Nanobody substitutions against an integrase DNA-binding domain-containing protein

The target is an integrase DNA-binding domain-containing protein from Alphaproteobacteria.

Target sequence, possibly a single domain: MSLTTLKVRHAKPGRHADAHGLYLHVRESGARSWVLRIQHRGSRRDFGLGPVHEVSLAETRALAAELRKQVRTGLEPQRERPGRRRSAPTFESVARDC

Starting nanobody, numbered sequentially rather than by an antibody scheme: DVQLVESGGGLVQPGGSLRLSCAASGDISRILLMGWYRQAPGKQRELVATILKFGDTMYADSVKGRFTISRDNAKNTVYLQMNSLRPEDTAVYYCNAFTITRGGEETDYWGQGTLVTVSS

This is the structural model for those sequences.
């Protein structure tokens, strides 16, 4: 179940899932923060993404997506050839003209 | 806009150490994470280390235990401490800042790069 801004404001202490390992952690003190849980190669890691009052739901969703991308690309050996630049469109544009 | 300036690159022998700095200026309140990438000649740019605004870090397997990313918030500067350097660490190192607008648009900012050469 996705979070809403209303749920973020009013949720009781505990963990409240958004999507793709992102959740709101509400402490017994009432402190509210974002956590991203990533499972990668059988290991689980939790990343603190900041307090709700500094990072909005929209911001934390975008940050979580970027972090998941970094884990996927930065932690796995790249089998891609170095001669293929990270920017594939330039190579594909040239190939298309040929 | 965000401006990033790297420094600290140079020539060092295998087993040596260097500390890279990345000073951030401009609209820095929107930075949610910063990182170091590197690009060796003929290779794609690769992520080396990431530090989140609120302190968590992540490292590529090839540098774990040798490199440490850190931040000095008072100076708006991110560091990469590189120990036990090897010839394969030779590359141009780039600082990156990941920002998000309130509308959810992602923007990356890059520094100019600083060259690290590890050779006898």
């Amino acid at each position: 179940m996705s979070l809403t801004t209303l749920k973020v404001r009013h949720a009781k202490p505990g963990r409240h899932a958004d999507a793709h390992g992102l959740y709101l952690h509400v402490r017994e003190s009432g402190a509210r923060s974002w956590v991203l849980r990533i499972q990668h190669r059988g290991s689980r890691r939790d990343f603190g993404l900041g307090p709700v009052h500094e990072v909005s739901l929209a911001e934390t969703r975008a940050l979580a997506a970027e972090l998941r991308k970094q884990v996927r690309t930065g932690l796995e050996p790249q089998r891609e050839r170095p001669g293929r630049r990270r920017s594939a469109p330039t190579f594909e544009s040239v190939a298309r003209d040929c | 806009d965000v401006q990033l300036v790297e420094s600290g690159g140079g020539l060092v022998q295998p087993g040596g150490s260097l500390r890279l700095s990345c000073a951030a200026s401009g609209d820095i309140s929107r930075i949610l994470l910063m990182g170091w990438y590197r690009q060796a000649p003929g290779k794609q740019r690769e992520l080396v280390a990431t530090i989140l605004k609120f302190g968590d870090t992540m490292y590529a397997d090839s540098v774990k235990g040798r490199f440490t990313i850190s931040r000095d918030n008072a100076k708006n500067t991110v560091y990469l401490q590189m120990n036990s350097l090897r010839p394969e660490d030779t590359a141009v190192y780039y600082c990156n800042a990941f920002t998000i607008t309130r509308g959810g648009e992602e923007t990356d900012y890059w520094g100019q790069g600083t060259l690290v050469t590890v050779s006898s």

All structures and outcomes here are computed, so every statement about binding is a prediction and not a measurement.

Design 1. Substituting L to F at position 33 (CDR1) and D to N at position 56 (CDR2) gives a design that scores far below the starting nanobody, which remains the reference. Binder L33 lies against target helix residues L63 and L67; in a shifted pose, F33 keeps L63 but trades L67 for E66. Binder D56 rests on target F47 and hydrogen-bonds to the G48 backbone, whereas N56 only grazes both. Either the bulkier ring or the lost hydrogen bond could be responsible.

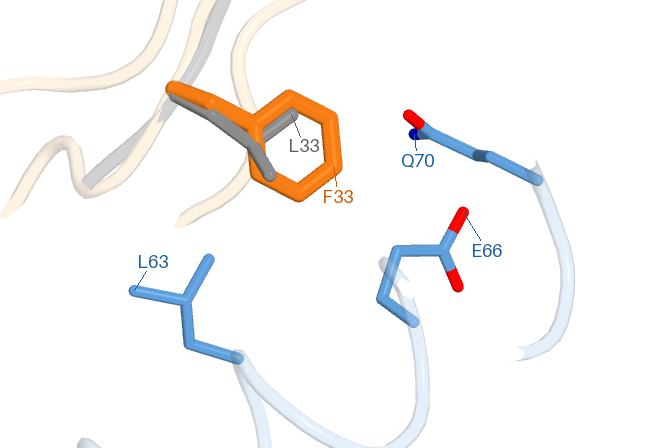
L to F at position 33 near target L63, E66 and Q70, with the old side chain gray, the new one orange and target residues blue. Each close-up shows one of several predicted models, with close polar atoms joined by dashes; only those that persist from model to model count as bonds in the text.

Design 2. With F to W at position 98 (CDR3), the design scores above the reference and replaces it. Binder F98 contacts target L63 and E66, and W98 adds A62 as the pose shifts. The larger indole ring probably covers more of this helix face.

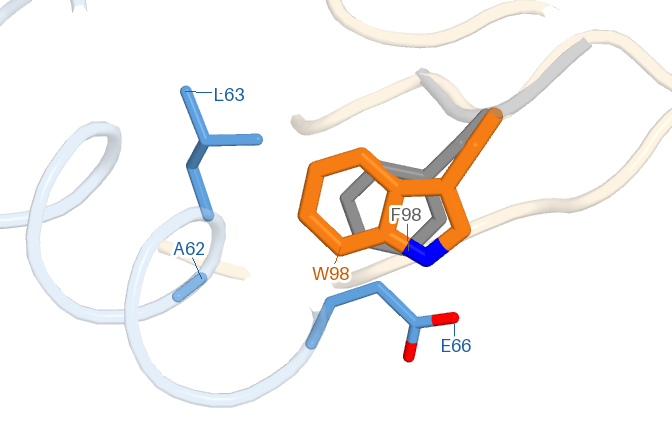
F to W at position 98, with target A62, L63 and E66.

Design 3. Changing F to Y at position 54 (CDR2) leaves the design about level with the reference, so F54 stays. Both rings sit against target L49, G50, P51 and V55. The pose moves, and the tyrosine hydrogen-bonds to target E54, which phenylalanine simply leans on. An exposed hydrogen bond competes with water, which may explain why it adds nothing evident.

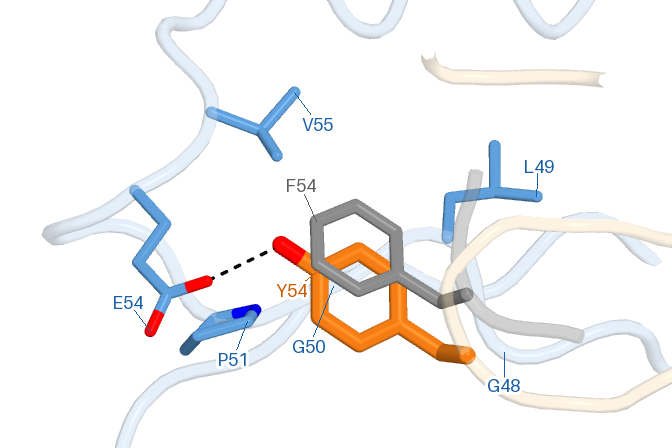
F to Y at position 54, with target L49, G50, P51, E54 and V55.

Design 4. The substitution W to Y at position 98 scores below the reference and is dropped. Of the tryptophan's partners, target A62, L63 and E66, tyrosine retains only E66. The altered pose brings binder T50 against target L75 and forms a salt bridge between binder K64 and target E76, but these apparently do not make up for the lost nonpolar contact.

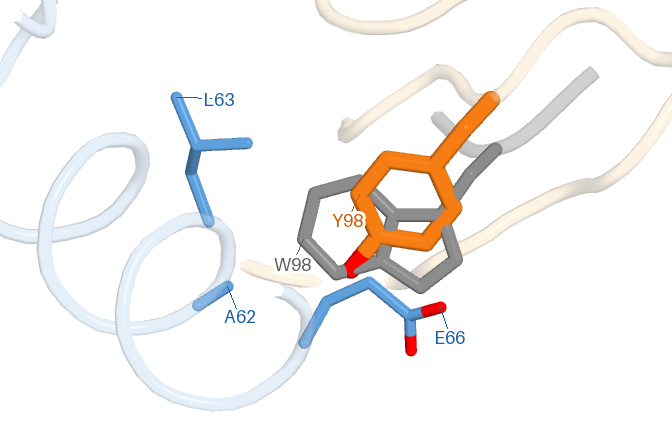
W to Y at position 98, with target A62, L63 and E66.

Design 5. Combining L to N at position 32 (CDR1) with M to E at position 58 (CDR2) scores far below the reference, which is retained. In the reference, binder L32 touches target L63, and binder M58 lies among target F47, Q70, E76 and P77. The variant has no reliably predicted placement, so its contacts cannot be read. Both substitutions put polar groups at nonpolar contacts, a plausible cause, but their effects cannot be separated.

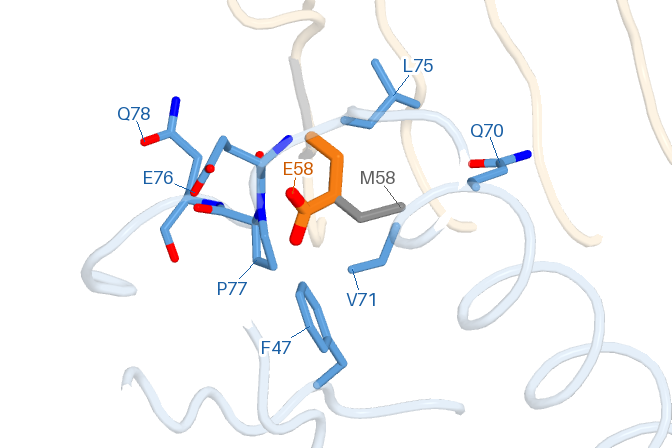
M to E at position 58, laid onto the earlier pose near target F47, Q70, E76 and P77.

Design 6. With T to F at position 57 (CDR2), the design scores roughly on a par with the reference and is not kept. Binder T57 forms a backbone-to-backbone hydrogen bond with target Q78. In the new pose, F57 merely brushes target F47, suggesting that neither that bond nor the added ring matters much.

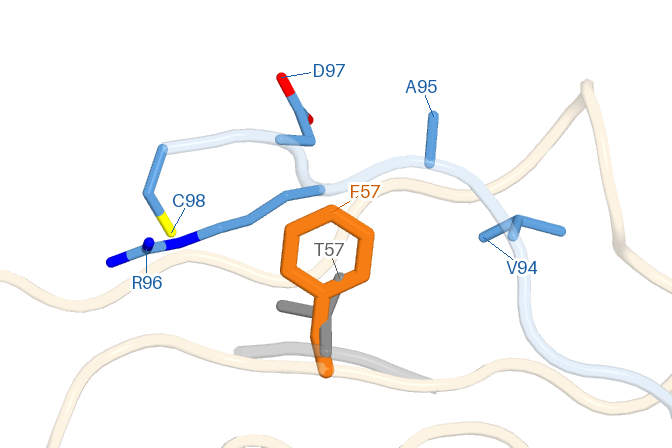
T to F at position 57, with target residues V94 to C98.

Design 7. Substituting R to G at position 102 (CDR3) makes no appreciable difference, and R102 stays. Neither residue holds a lasting contact with the target. Although the pose changes, the long, positive side chain seems dispensable.

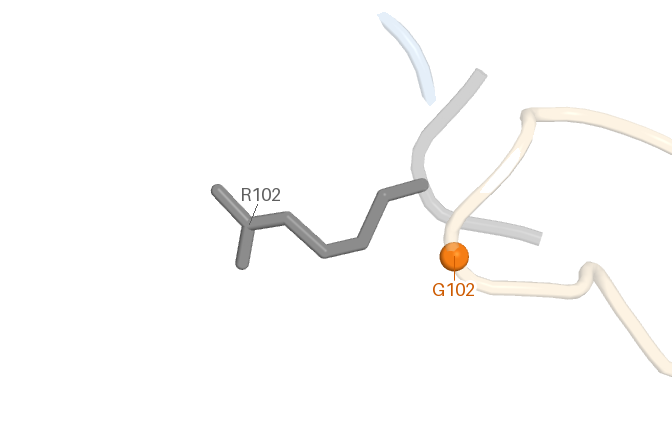
R to G at position 102, with no target residue close enough to be drawn.

Design 8. The neighboring substitution, G to Y at position 103, also scores about level with the reference and is set aside. The pose shifts, but neither glycine nor tyrosine settles against the target, so the ring appears to have no surface to cover.

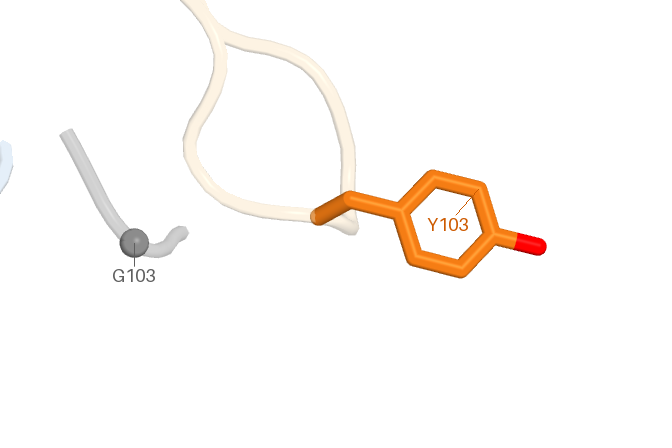
G to Y at position 103, with no target residue close enough to be drawn.

Design 9. Changing K to R at position 53 (CDR2) scores much like the reference, which keeps K53. The lysine only just reaches target E54, while arginine forms a salt bridge with it in an adjusted pose. As in design 3, a new polar bond to this glutamate brings no clear predicted benefit.

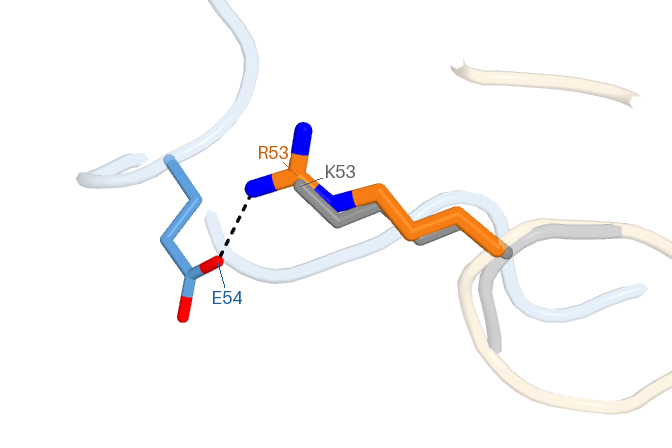
K to R at position 53, with target E54.

Design 10. On substituting D to I at position 56, the design scores below the reference and is discarded. Isoleucine still rests on target F47 but cannot reproduce the aspartate's hydrogen bond to the G48 backbone. The pose shifts, and binder M58 loses target F47. Together with design 1, this suggests that the target strand favors a carboxylate here, since neither the amide nor the hydrocarbon keeps the bond.

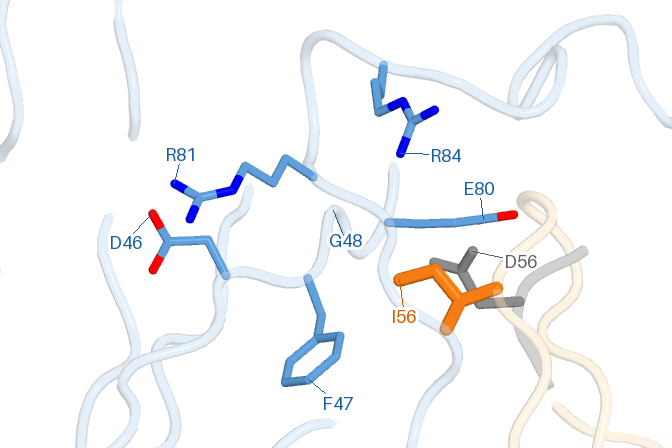
D to I at position 56, with target D46, F47 and G48.

Design 11. Pairing T to L at position 50 (CDR2) with D to Y at position 108 (CDR3) scores above the reference, and both substitutions are carried forward. Binder L50 contacts target Q70, as the threonine does. Binder D108 has no persistent partner, whereas Y108 hydrogen-bonds to target E66 and K69 and lies against E66, P77 and R79.

In the new pose, binder framework residue Y37 gains a hydrogen bond to target Q70 and contacts with L75 and P77. Binder L33 draws back from target L63 and L67, and binder L47 from target Q70. The contacts point to the tyrosine, whose ring and hydroxyl suit this mixed surface, but neither substitution is tested alone.

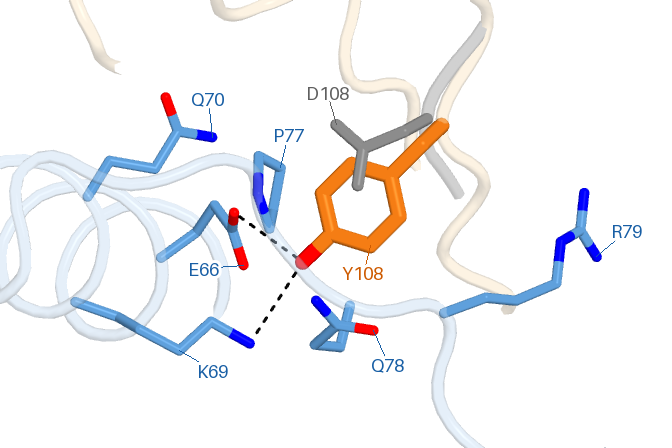
D to Y at position 108, with target E66, K69, Q70, P77 and R79.

Design 12. With L to Q at position 33 and Y to Q at position 108, the design scores below the reference, and neither is kept. Binder position 33 touches the target helix only lightly with either residue. Binder Q108 loses the hydrogen bonds to target E66 and K69 and just skims E66 and P77 to R79. As the pose moves, binder E106 gains target A62, but binder R45 loses its backbone hydrogen bond with target E76, and binder L52 leaves target L49 and L63. Removing the tyrosine is the likelier cause, though it is not isolated.

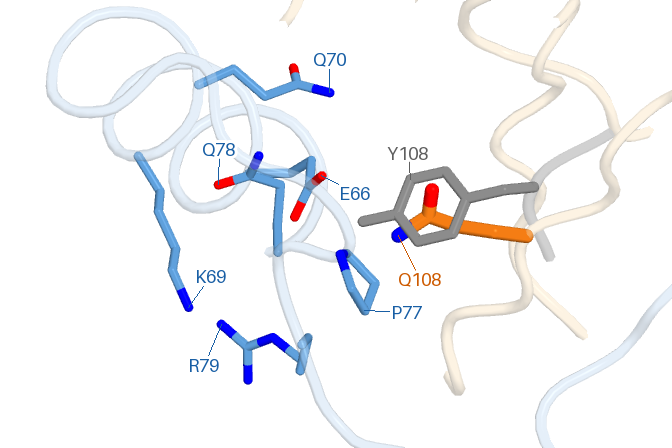
Y to Q at position 108, with target E66, K69, P77, Q78 and R79.

Design 13. Substituting L to I at position 50 and G to V at position 103 scores about even with the reference, which stands. Binder I50 contacts target L67 instead of Q70, and position 103 still has no stable partner. Binder L33 regains target L63 while binder L52 loses target L49 and L63, so the nonpolar contact seems redistributed rather than increased.

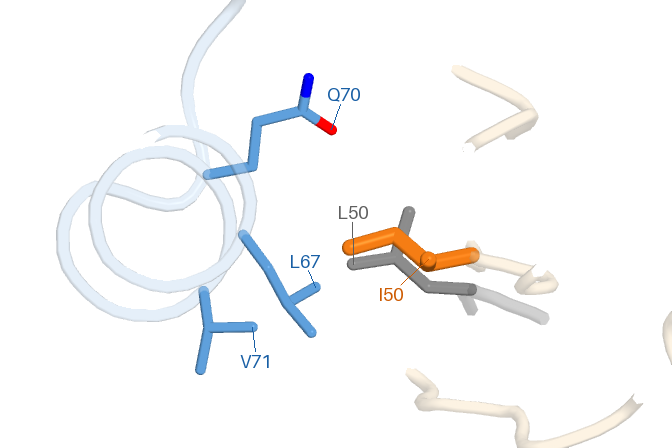
L to I at position 50, with target L67, Q70 and V71.

Design 14. Together, L to D at position 52 (CDR2) and T to E at position 107 (CDR3) score far below the reference and are dropped. Binder L52 nestles among target F47, L49, L63 and L67, while D52 only grazes G48 and L49. Binder position 107 loses just a faint contact with target R79. Elsewhere, binder L33 gains target L67, binder D56 gains packing against target G48, and binder I100 loses target E59. Placing a charge at the hydrophobic patch probably accounts for most of the fall, although the pair is not separated.

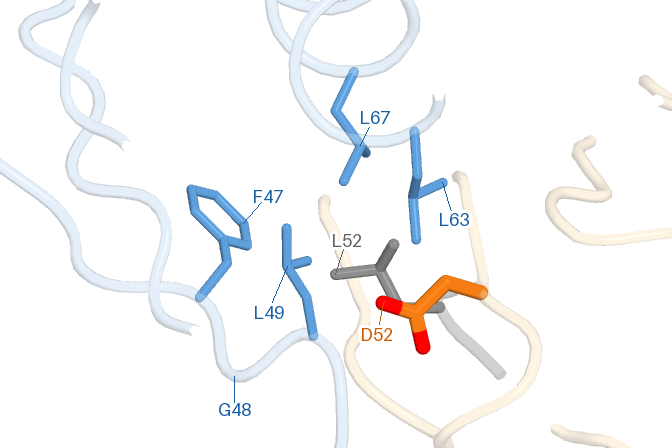
L to D at position 52, with target F47, G48, L49, L63 and L67.

Design 15. The combination of K to V at position 53 and I to T at position 100 (CDR3) scores below the reference and is not adopted. Binder V53 lacks the lysine's marginal contact with target E54, and binder T100 touches target E59 just as isoleucine does. These small contact differences do not explain the result.

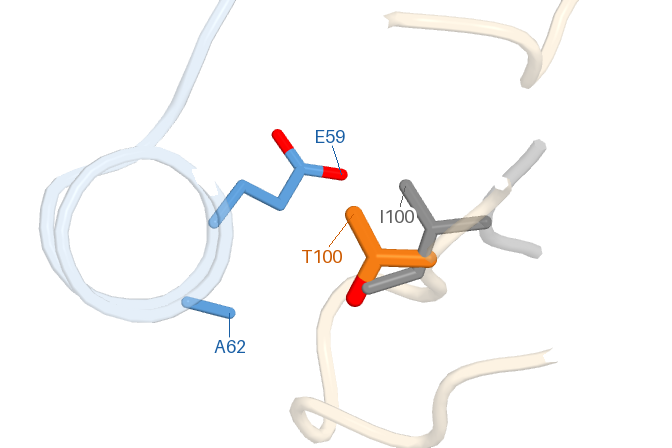
I to T at position 100, with target E59 and A62.

Design 16. With L to F at position 50 and Y to K at position 108, the design scores about level with the reference, so L50 and Y108 remain. Binder F50 exchanges target Q70 for F47, L67 and V71, while binder K108 replaces the tyrosine's network with a salt bridge to target E66. The changed pose returns binder L33 to target L63 and L67, but binder Y37 loses target L75 and P77, and binder R45 loses its salt bridge with target E76. Gains on the hydrophobic patch may offset losses along the target loop.

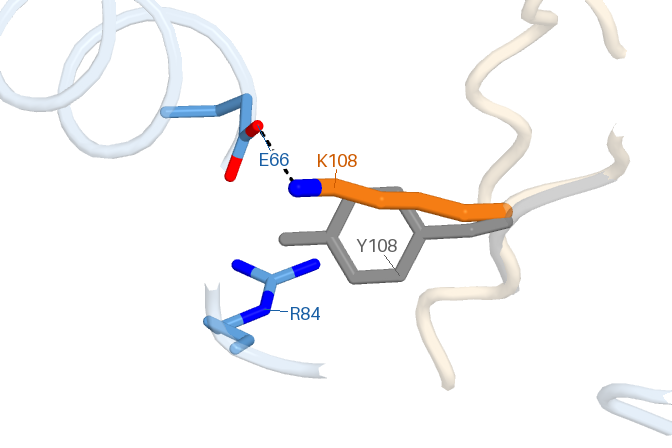
Y to K at position 108, with target E66 and R84.

Design 17. Reverting W to F at position 98 scores below the reference, and the tryptophan stays. Phenylalanine keeps target L63 and E66 but not A62. Binder L33 gains target L63 and binder E106 gains target A62, while binder Y37 loses target L75. The result agrees with designs 2 and 4: of the three rings tried, only indole spans all three helix residues.

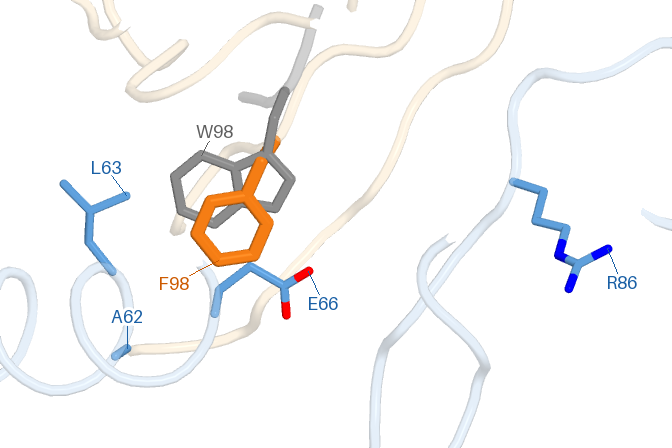
W to F at position 98, with target A62, L63 and E66.

Design 18. Substituting G to Q at position 104 (CDR3) scores about the same as the reference and is not retained. Glycine makes no lasting target contact, while glutamine reaches target A58, apparently too peripheral a contact to matter.

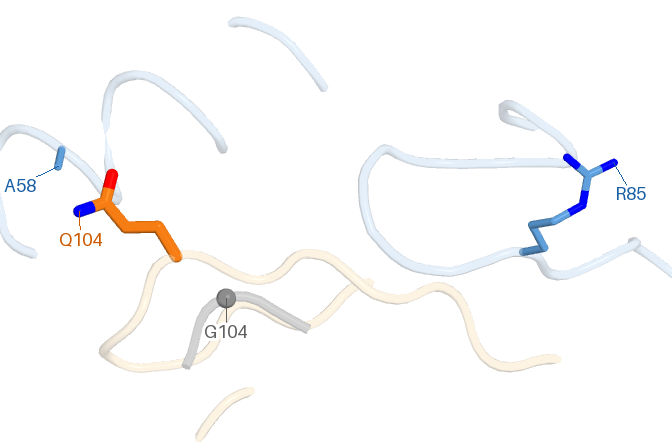
G to Q at position 104, with target A58 and R85.

The best overall is design 11, which scores far above the starting nanobody and has a confidently predicted interface. It carries T to L at position 50, F to W at position 98 and D to Y at position 108.

Final sequence: DVQLVESGGGLVQPGGSLRLSCAASGDISRILLMGWYRQAPGKQRELVALILKFGDTMYADSVKGRFTISRDNAKNTVYLQMNSLRPEDTAVYYCNAWTITRGGEETYYWGQGTLVTVSS

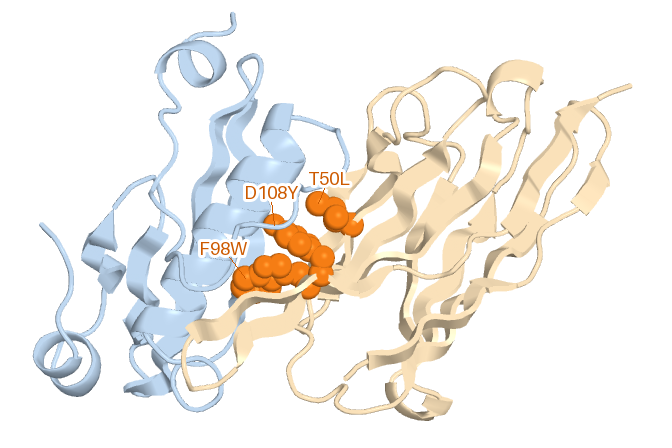
The final complex, with the target pale blue, the binder pale orange and side chains that differ from the start as orange spheres.

The predictions favor a binder that covers the target's hydrophobic patch, where strand residues F47 and L49 meet helix residues L63, L67 and V71. Binder L32, L52 and M58 supply nonpolar side chains there, and position 50 accommodates L, I or F in the combinations tried. An aromatic ring at binder position 54, either F or Y, covers target L49 to P51 and V55. Single substitutions give the firmest preferences: tryptophan at position 98, across target A62, L63 and E66, and aspartate at position 56, bonded to the target G48 backbone.

Binder Y108 appears suited to bridging target E66 and K69 with the P77 to R79 loop, although lysine is tolerated alongside binder F50. In the model, binder framework residues Y37, Q44, R45, L47 and W110 hold the adjoining target stretch from G74 to P77.

The predictions disfavor smaller rings at binder position 98 and loss of the aspartate at 56. Polar or charged residues at 32, 52 and 58 also look best avoided, though that evidence comes from paired substitutions. Added bonds to target E54, and the changes tried at binder positions 57 and 102 to 104, offer little predicted gain.